# Minibinder design review: a Janibacter protein-tyrosine-phosphatase

The target is a protein-tyrosine-phosphatase from Janibacter.

Target sequence: MSDYRITVVCTGNICRSPMGEWLLRERFEAAGLGHRVVVDSAGTTAWEEGNPADPRTIAAMHRHGHTGDYSNHRARTFDKRRFDDRDLVLAADHGHYTVLRRLAGTREAKDRIRMIRSYDPSGPKGDDLAIADPWYGDDNDFDRTYAEIDAALDGIISHVRHELGE

Starting binder sequence: QSLLQRIRRSIMQFLRFIRDFLNENGASKADMKEILESILDEFEDMLDRGETDLDTEFEIEVGGKSFTFRFKYRSV

All structures and outcomes here are computed, and none has been confirmed by experiment.

## 1. Arg16Ile, Lys29Tyr, Glu44Tyr

In the starting binder, Arg16 on helix 1 forms a salt bridge with target Glu48 and lies against Trp135. On helix 2, Lys29 pairs with target Asp141 and Glu44 grazes Trp47.

The mutant is predicted to bind far worse, so the starting design remains the current lead. Tyr29 meets target Tyr136, Gly137 and the Asp133 backbone, and Tyr44 rests on Trp47, while Ile16 only brushes Trp135. These contacts probably cannot repay the lost salt bridges.

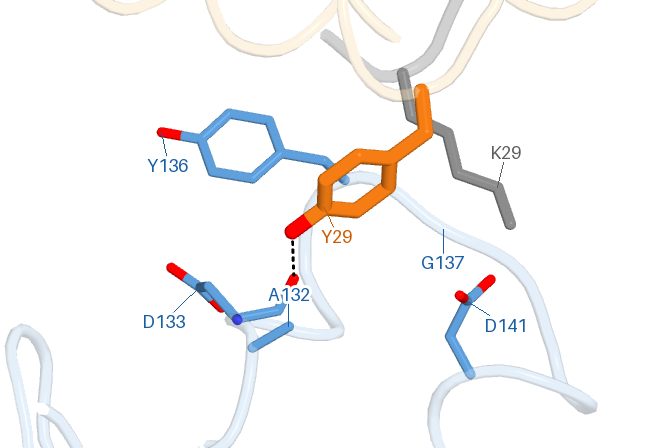
Lys29Tyr near target Asp133, Tyr136, Gly137 and Asp141, with the old side chain gray, the new one orange and target residues blue. Only one of the repeated predictions is pictured each time, with dashes for its possible hydrogen bonds; the text counts only contacts that most of the models share.

## 2. Ile11Met, Lys33Arg, Leu40Arg

Binder Ile11 and Leu40 both lie against target Trp47, and Lys33 against Tyr136.

Predicted affinity falls sharply. The replacements keep those partners, and binder Glu44 gains a hydrogen bond to Trp47. However, binder Arg8 leaves Ala46 and Trp47, and Arg19 loses its bond to the Trp135 backbone. Longer side chains around Trp47 may displace helix 1.

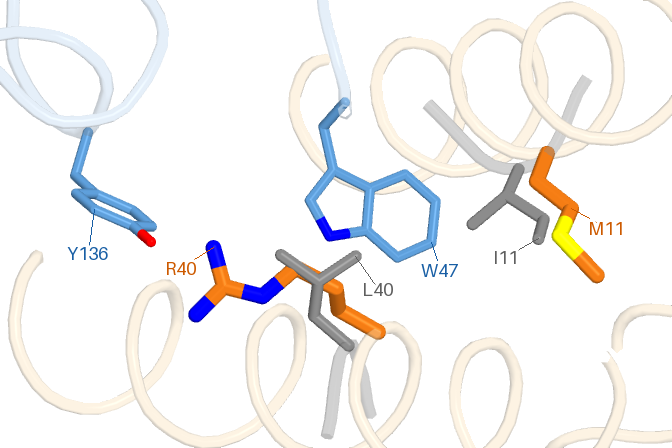
Leu40Arg and Ile11Met with target Trp47 and Tyr136.

## 3. Arg9Ile, Leu36Trp, Leu40Phe

Binder Arg9 skims target Asn51, Leu36 contacts Tyr136, and Leu40 contacts Trp47.

This mutant is predicted to bind much more weakly. Trp36 spans target Trp135 and Tyr136, but neither Ile9 nor Phe40 holds a steady contact. Leucine may fit beside Trp47 in a way that larger side chains cannot.

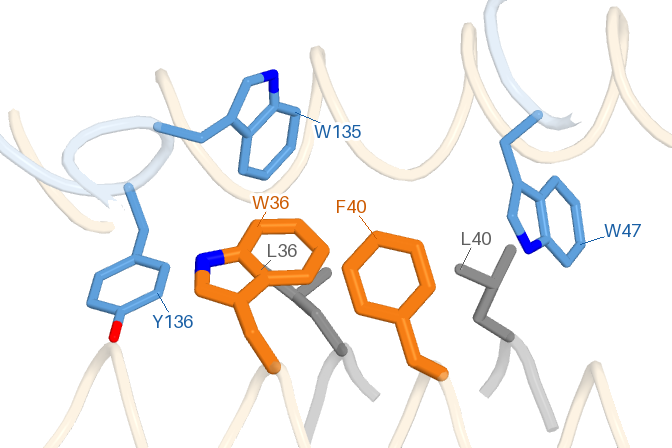
Leu36Trp and Leu40Phe with target Trp47, Trp135 and Tyr136.

## 4. Arg8Val, Lys29Asn, Phe43Ile

Binder Arg8 rests on target Ala46 and Trp47, Lys29 pairs with Asp141, and Phe43 just reaches Trp47.

Predicted binding is greatly reduced, and the complex has no reliable arrangement from which to read contacts. Shortening Arg8 and Lys29, and removing their charges, plausibly weakens separate anchors at once.

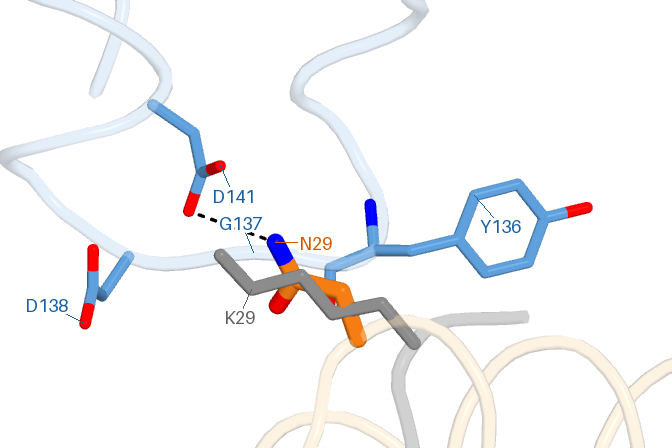
Lys29Asn with target Tyr136, Gly137, Asp138 and Asp141.

## 5. Met32Lys, Glu37Asp, Asp41Ala

On binder helix 2, Met32 leans on target Tyr136, Glu37 grazes it, and Asp41 has no stable partner.

Predicted affinity rises, and this mutant becomes the current lead, with all three replacements carried forward. Lys32 hydrogen-bonds to the Tyr136 backbone and Asp37 also bonds to Tyr136, while Ala41 makes no steady contact. Polar groups may hold this loop tyrosine more precisely than packing alone, though no single replacement can be credited.

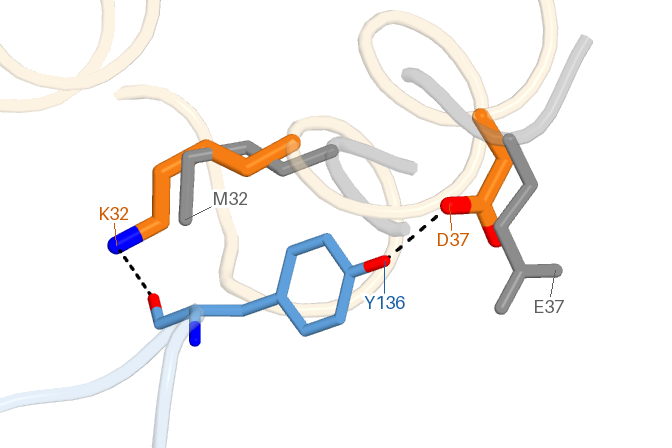
Met32Lys and Glu37Asp around target Tyr136.

## 6. Arg9Lys, Met12Phe, Arg16Tyr

In the current lead, Arg9 hydrogen-bonds to target Asn51, Met12 covers Trp47 and Glu48, and Arg16 pairs with Glu48.

The mutant is predicted to bind far worse, and its position on the target is uncertain. Tyrosine, like isoleucine earlier, cannot supply the charge that Glu48 probably favors, and a rigid ring at position 12 may fit poorly.

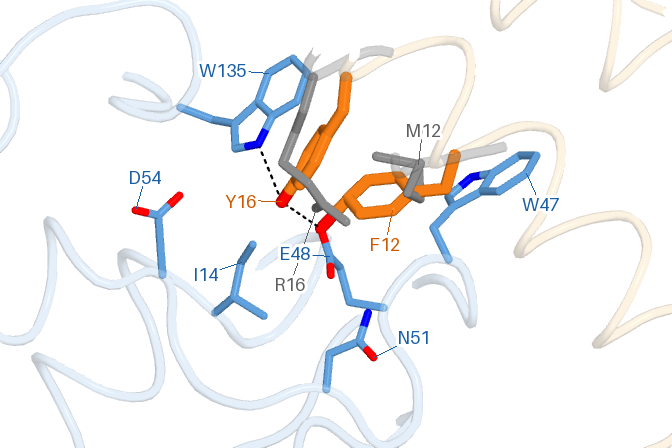
Met12Phe and Arg16Tyr with target Trp47, Glu48, Asn51 and Trp135.

## 7. Arg8Trp, Arg9Ser, Met12Ile

These helix 1 replacements affect Arg8, on target Ala46 and Trp47; Arg9, bonded to Asn51; and Met12, on Trp47 and Glu48.

A large fall in predicted affinity follows. Trp8 and Ile12 keep only Trp47, and Ser9 has no lasting contact. Binder Ile11 and Leu47 also leave target Trp47, and Arg19 loses its backbone bond to Trp135. The long, flexible originals seem to help seat the whole helix.

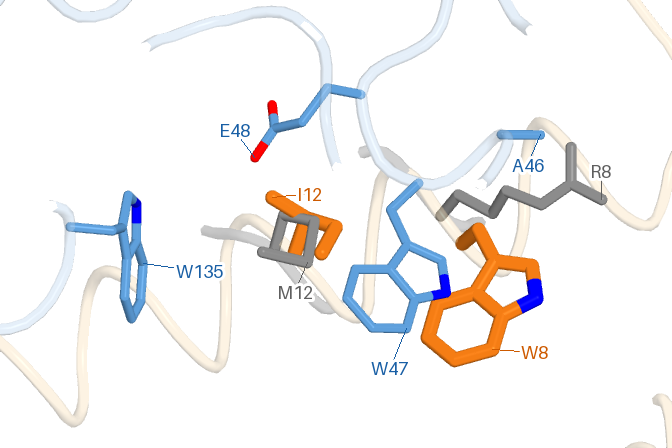
Met12Ile and Arg8Trp with target Ala46, Trp47, Glu48 and Trp135.

## 8. Arg8Ile, Lys29Ala, Glu51Val

Binder Arg8 contacts target Ala46 and Trp47, while Lys29 lies against Tyr136 and pairs with Asp141. Glu51, in a binder loop, has no steady partner.

Predicted binding is strongly reduced. Ile8 retains only Trp47, and neither Ala29 nor Val51 engages the target. Binder Met12 also loses Glu48, and Leu36 loses Trp135. As in mutant 4, lost reach and charge at positions 8 and 29 are likely causes.

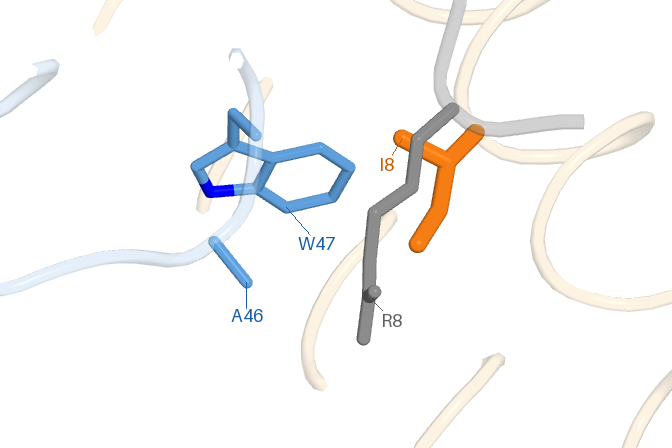
Arg8Ile beside target Ala46 and Trp47.

## 9. Ile11Met, Lys29Met, Leu36Phe

Binder Ile11 touches target Trp47, Lys29 meets Tyr136 and Asp141, and Leu36 spans Trp135 and Tyr136.

The mutant is predicted to bind much more weakly. Met11 and Phe36 keep their partners, while Met29 rests on Tyr136 and Gly137 without a salt bridge. Elsewhere, binder Met12 trades Glu48 for Trp135, Arg19 gains Tyr136, Glu44 bonds to Trp47, and Asp37 loses its bond to Tyr136. Methionine approximates lysine in length, which suggests that charge matters at position 29.

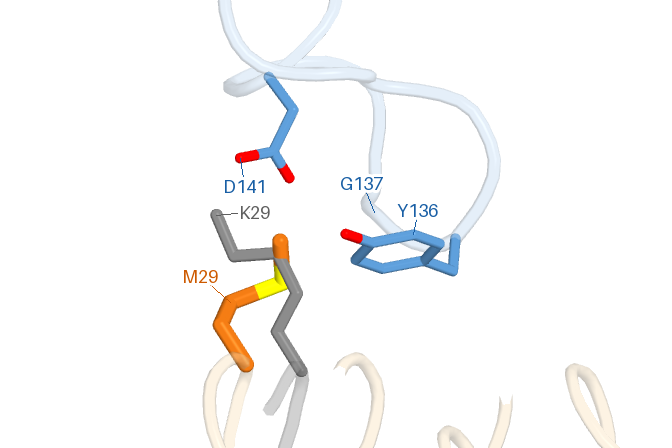
Lys29Met with target Tyr136, Gly137 and Asp141.

## 10. Ile11Val, Glu44Gln, Val76Gln

Binder Ile11 and Glu44 lie against target Trp47, while the terminal Val76 has no stable contact.

Predicted binding is improved, and all three replacements pass into the current lead. Val11 still touches Trp47, Gln44 both packs and hydrogen-bonds there, and binder Phe43 now settles against it too. Gln76 makes no steady contact. A smaller residue at 11 and a neutral amide at 44 may let the helices close around the indole ring, although their effects are not separated.

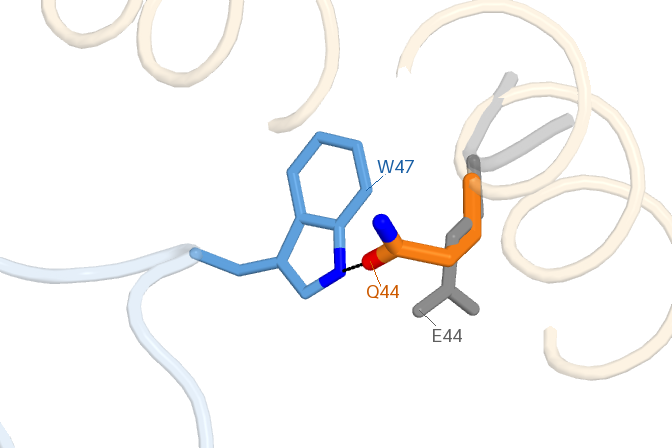
Glu44Gln beside target Trp47.

## 11. Val11Ala, Leu15Ile, Gln44Asp

Binder Val11 and Gln44 contact target Trp47, the latter with a hydrogen bond, and Leu15 brushes Trp135.

Predicted affinity falls. Ala11 and Asp44 preserve the same kinds of contact, and Ile15 sits more fully on Trp135, so the contacts do not explain the decline. Alanine may be too small, or a charge beside the indole less suitable than an amide.

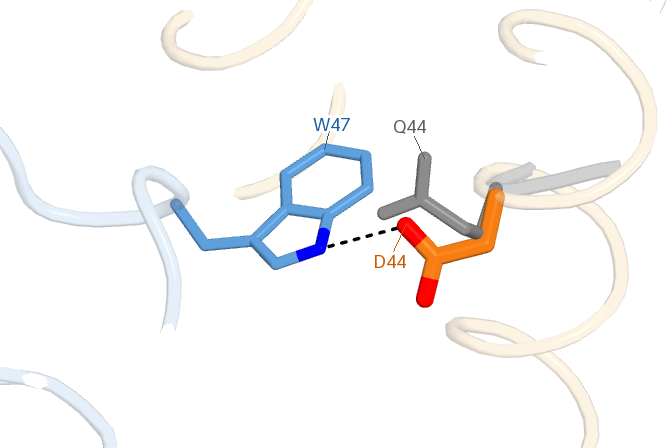
Gln44Asp beside target Trp47.

## 12. Gln5Met, Arg19His, Phe43Leu

Binder Gln5 grazes target Glu49, and Phe43 rests on Trp47. Arg19 lies against Trp135 and bonds to its backbone, despite the like charge of target Arg56 nearby.

This mutant is predicted to bind far worse. Met5 still only grazes Glu49, and Leu43 loses Trp47. His19 contacts Trp135 and Tyr136, but bonds to the Tyr136 backbone instead. The shifted bond and the missing ring at 43 may each contribute.

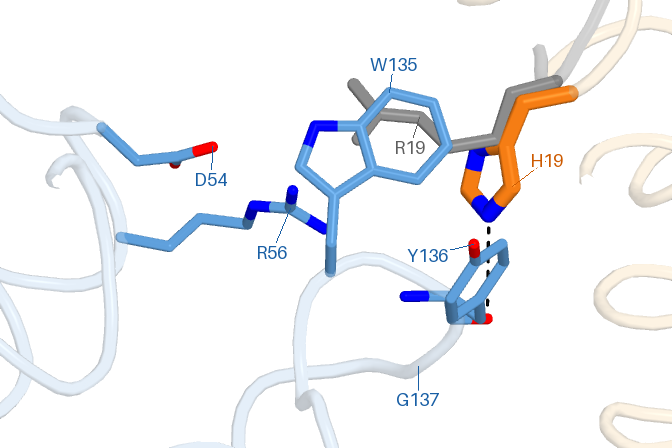
Arg19His with target Arg56, Trp135 and Tyr136.

## 13. Met12Val, Arg19Met, Asp37Arg

Binder Met12 covers target Trp47 and Glu48, Arg19 bonds to the Trp135 backbone, and Asp37 bonds to Tyr136.

Predicted binding is reduced. Val12 keeps its partners, Met19 packs against Trp135 and Tyr136 without a hydrogen bond, and Arg37 scarcely reaches Tyr136. Binder Arg16 gains a salt bridge with target Asp54 but also approaches Arg56. The lost hydrogen bonds probably outweigh any relief of repulsion at position 19.

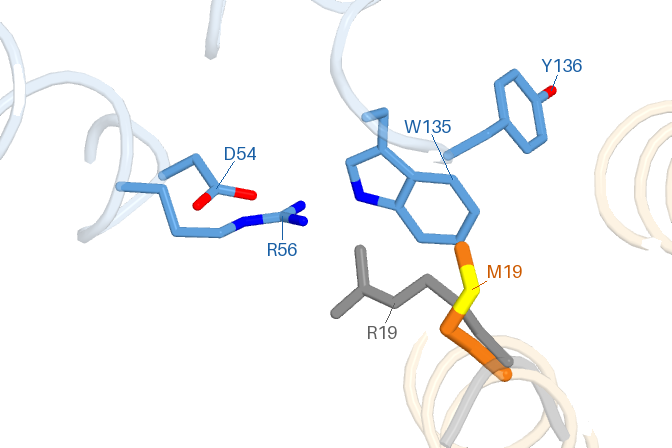
Arg19Met with target Asp54, Arg56, Trp135 and Tyr136.

## 14. Arg8Ile, Leu15Val, Arg19Asn

Binder Arg8 meets target Ala46 and Trp47, Leu15 skims Trp135, and Arg19 lies on Trp135 and bonds to its backbone.

Predicted affinity falls steeply. Ile8 keeps only Trp47, Val15 still skims Trp135, and Asn19 packs there without the bond. Binder Arg9 and Gln44 lose their hydrogen bonds to Asn51 and Trp47, and Met12 loses Glu48. Shorter side chains at 8 and 19 appear to loosen the wider interface.

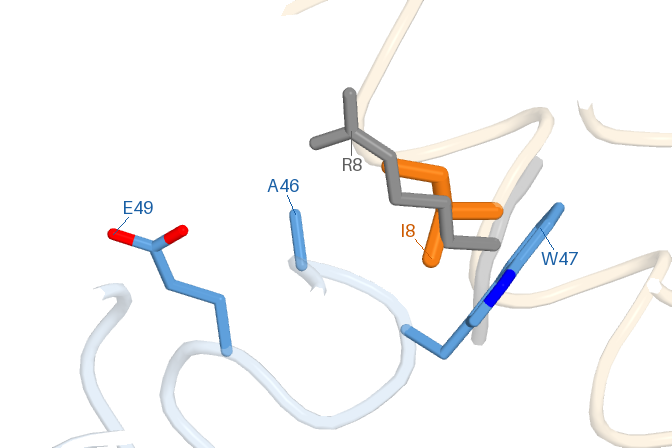
Arg8Ile with target Ala46, Trp47 and Glu49.

## 15. Val11Trp, Lys33Phe, Leu40Tyr

Binder Val11 and Leu40 contact target Trp47, and Lys33 lies along Tyr136.

The mutant is predicted to bind far more weakly, with no dependable placement on the target. Crowding around Trp47 is a plausible cause, consistent with the earlier enlargements at 11 and 40.

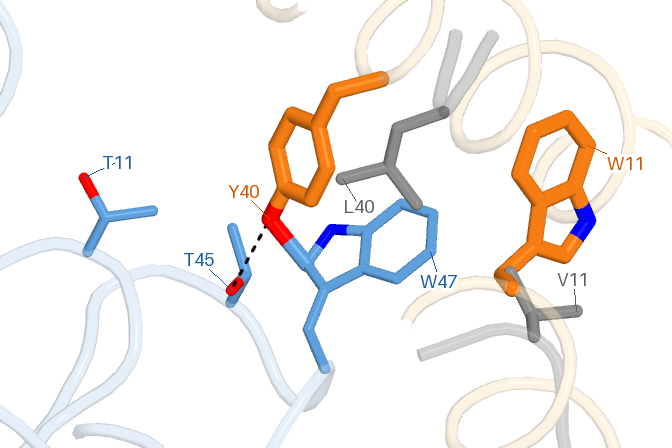
Leu40Tyr and Val11Trp with target Thr11, Thr45 and Trp47.

## The final design and what the target favors

Mutant 10 is the best design overall, carrying Ile11Val, Met32Lys, Glu37Asp, Asp41Ala, Glu44Gln and Val76Gln. It is predicted to bind far more tightly than the starting binder, and its interface is modelled with confidence.

Final binder sequence: QSLLQRIRRSVMQFLRFIRDFLNENGASKADKKEILDSILAEFQDMLDRGETDLDTEFEIEVGGKSFTFRFKYRSQ

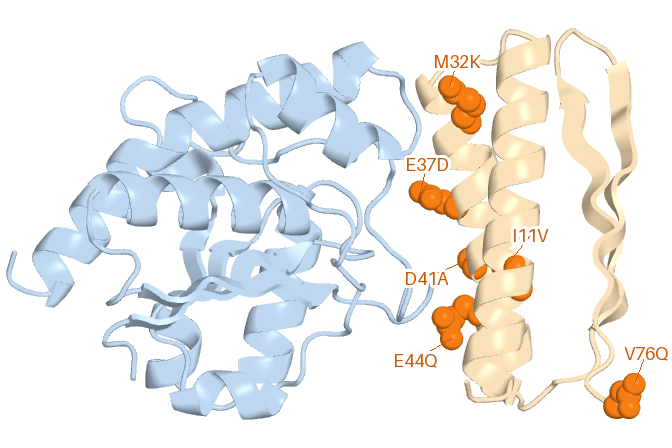
The final complex, with the target pale blue, the binder pale orange and side chains that differ from the start as orange spheres.

The predictions favor a close fit around the target's loop aromatics, though every mutant combines replacements and so each positional preference is an inference. Target Trp47 is best served by modest aliphatic side chains at binder Val11 and Leu40, alongside Met12, Phe43, Leu47 and the neutral amide of Gln44. Target Trp135 and Tyr136 favor packing from binder Leu36 and, for Tyr136, Lys33. Hydrogen bonds complete this patch, from binder Arg19 to the Trp135 backbone and from Lys32 and Asp37 to Tyr136.

Long, basic side chains are favored around these patches: binder Arg8 against target Ala46 and Trp47, Arg9 toward Asn51, Arg16 paired with Glu48, and Lys29 paired with Asp141. Arg19 and Lys29 appear worth keeping despite the nearby target Arg56 and Arg144. The predictions argue against enlarging binder positions 11, 36 and 40, shortening the helix 1 arginines, or trading salt bridges and hydrogen bonds for extra hydrophobic contact.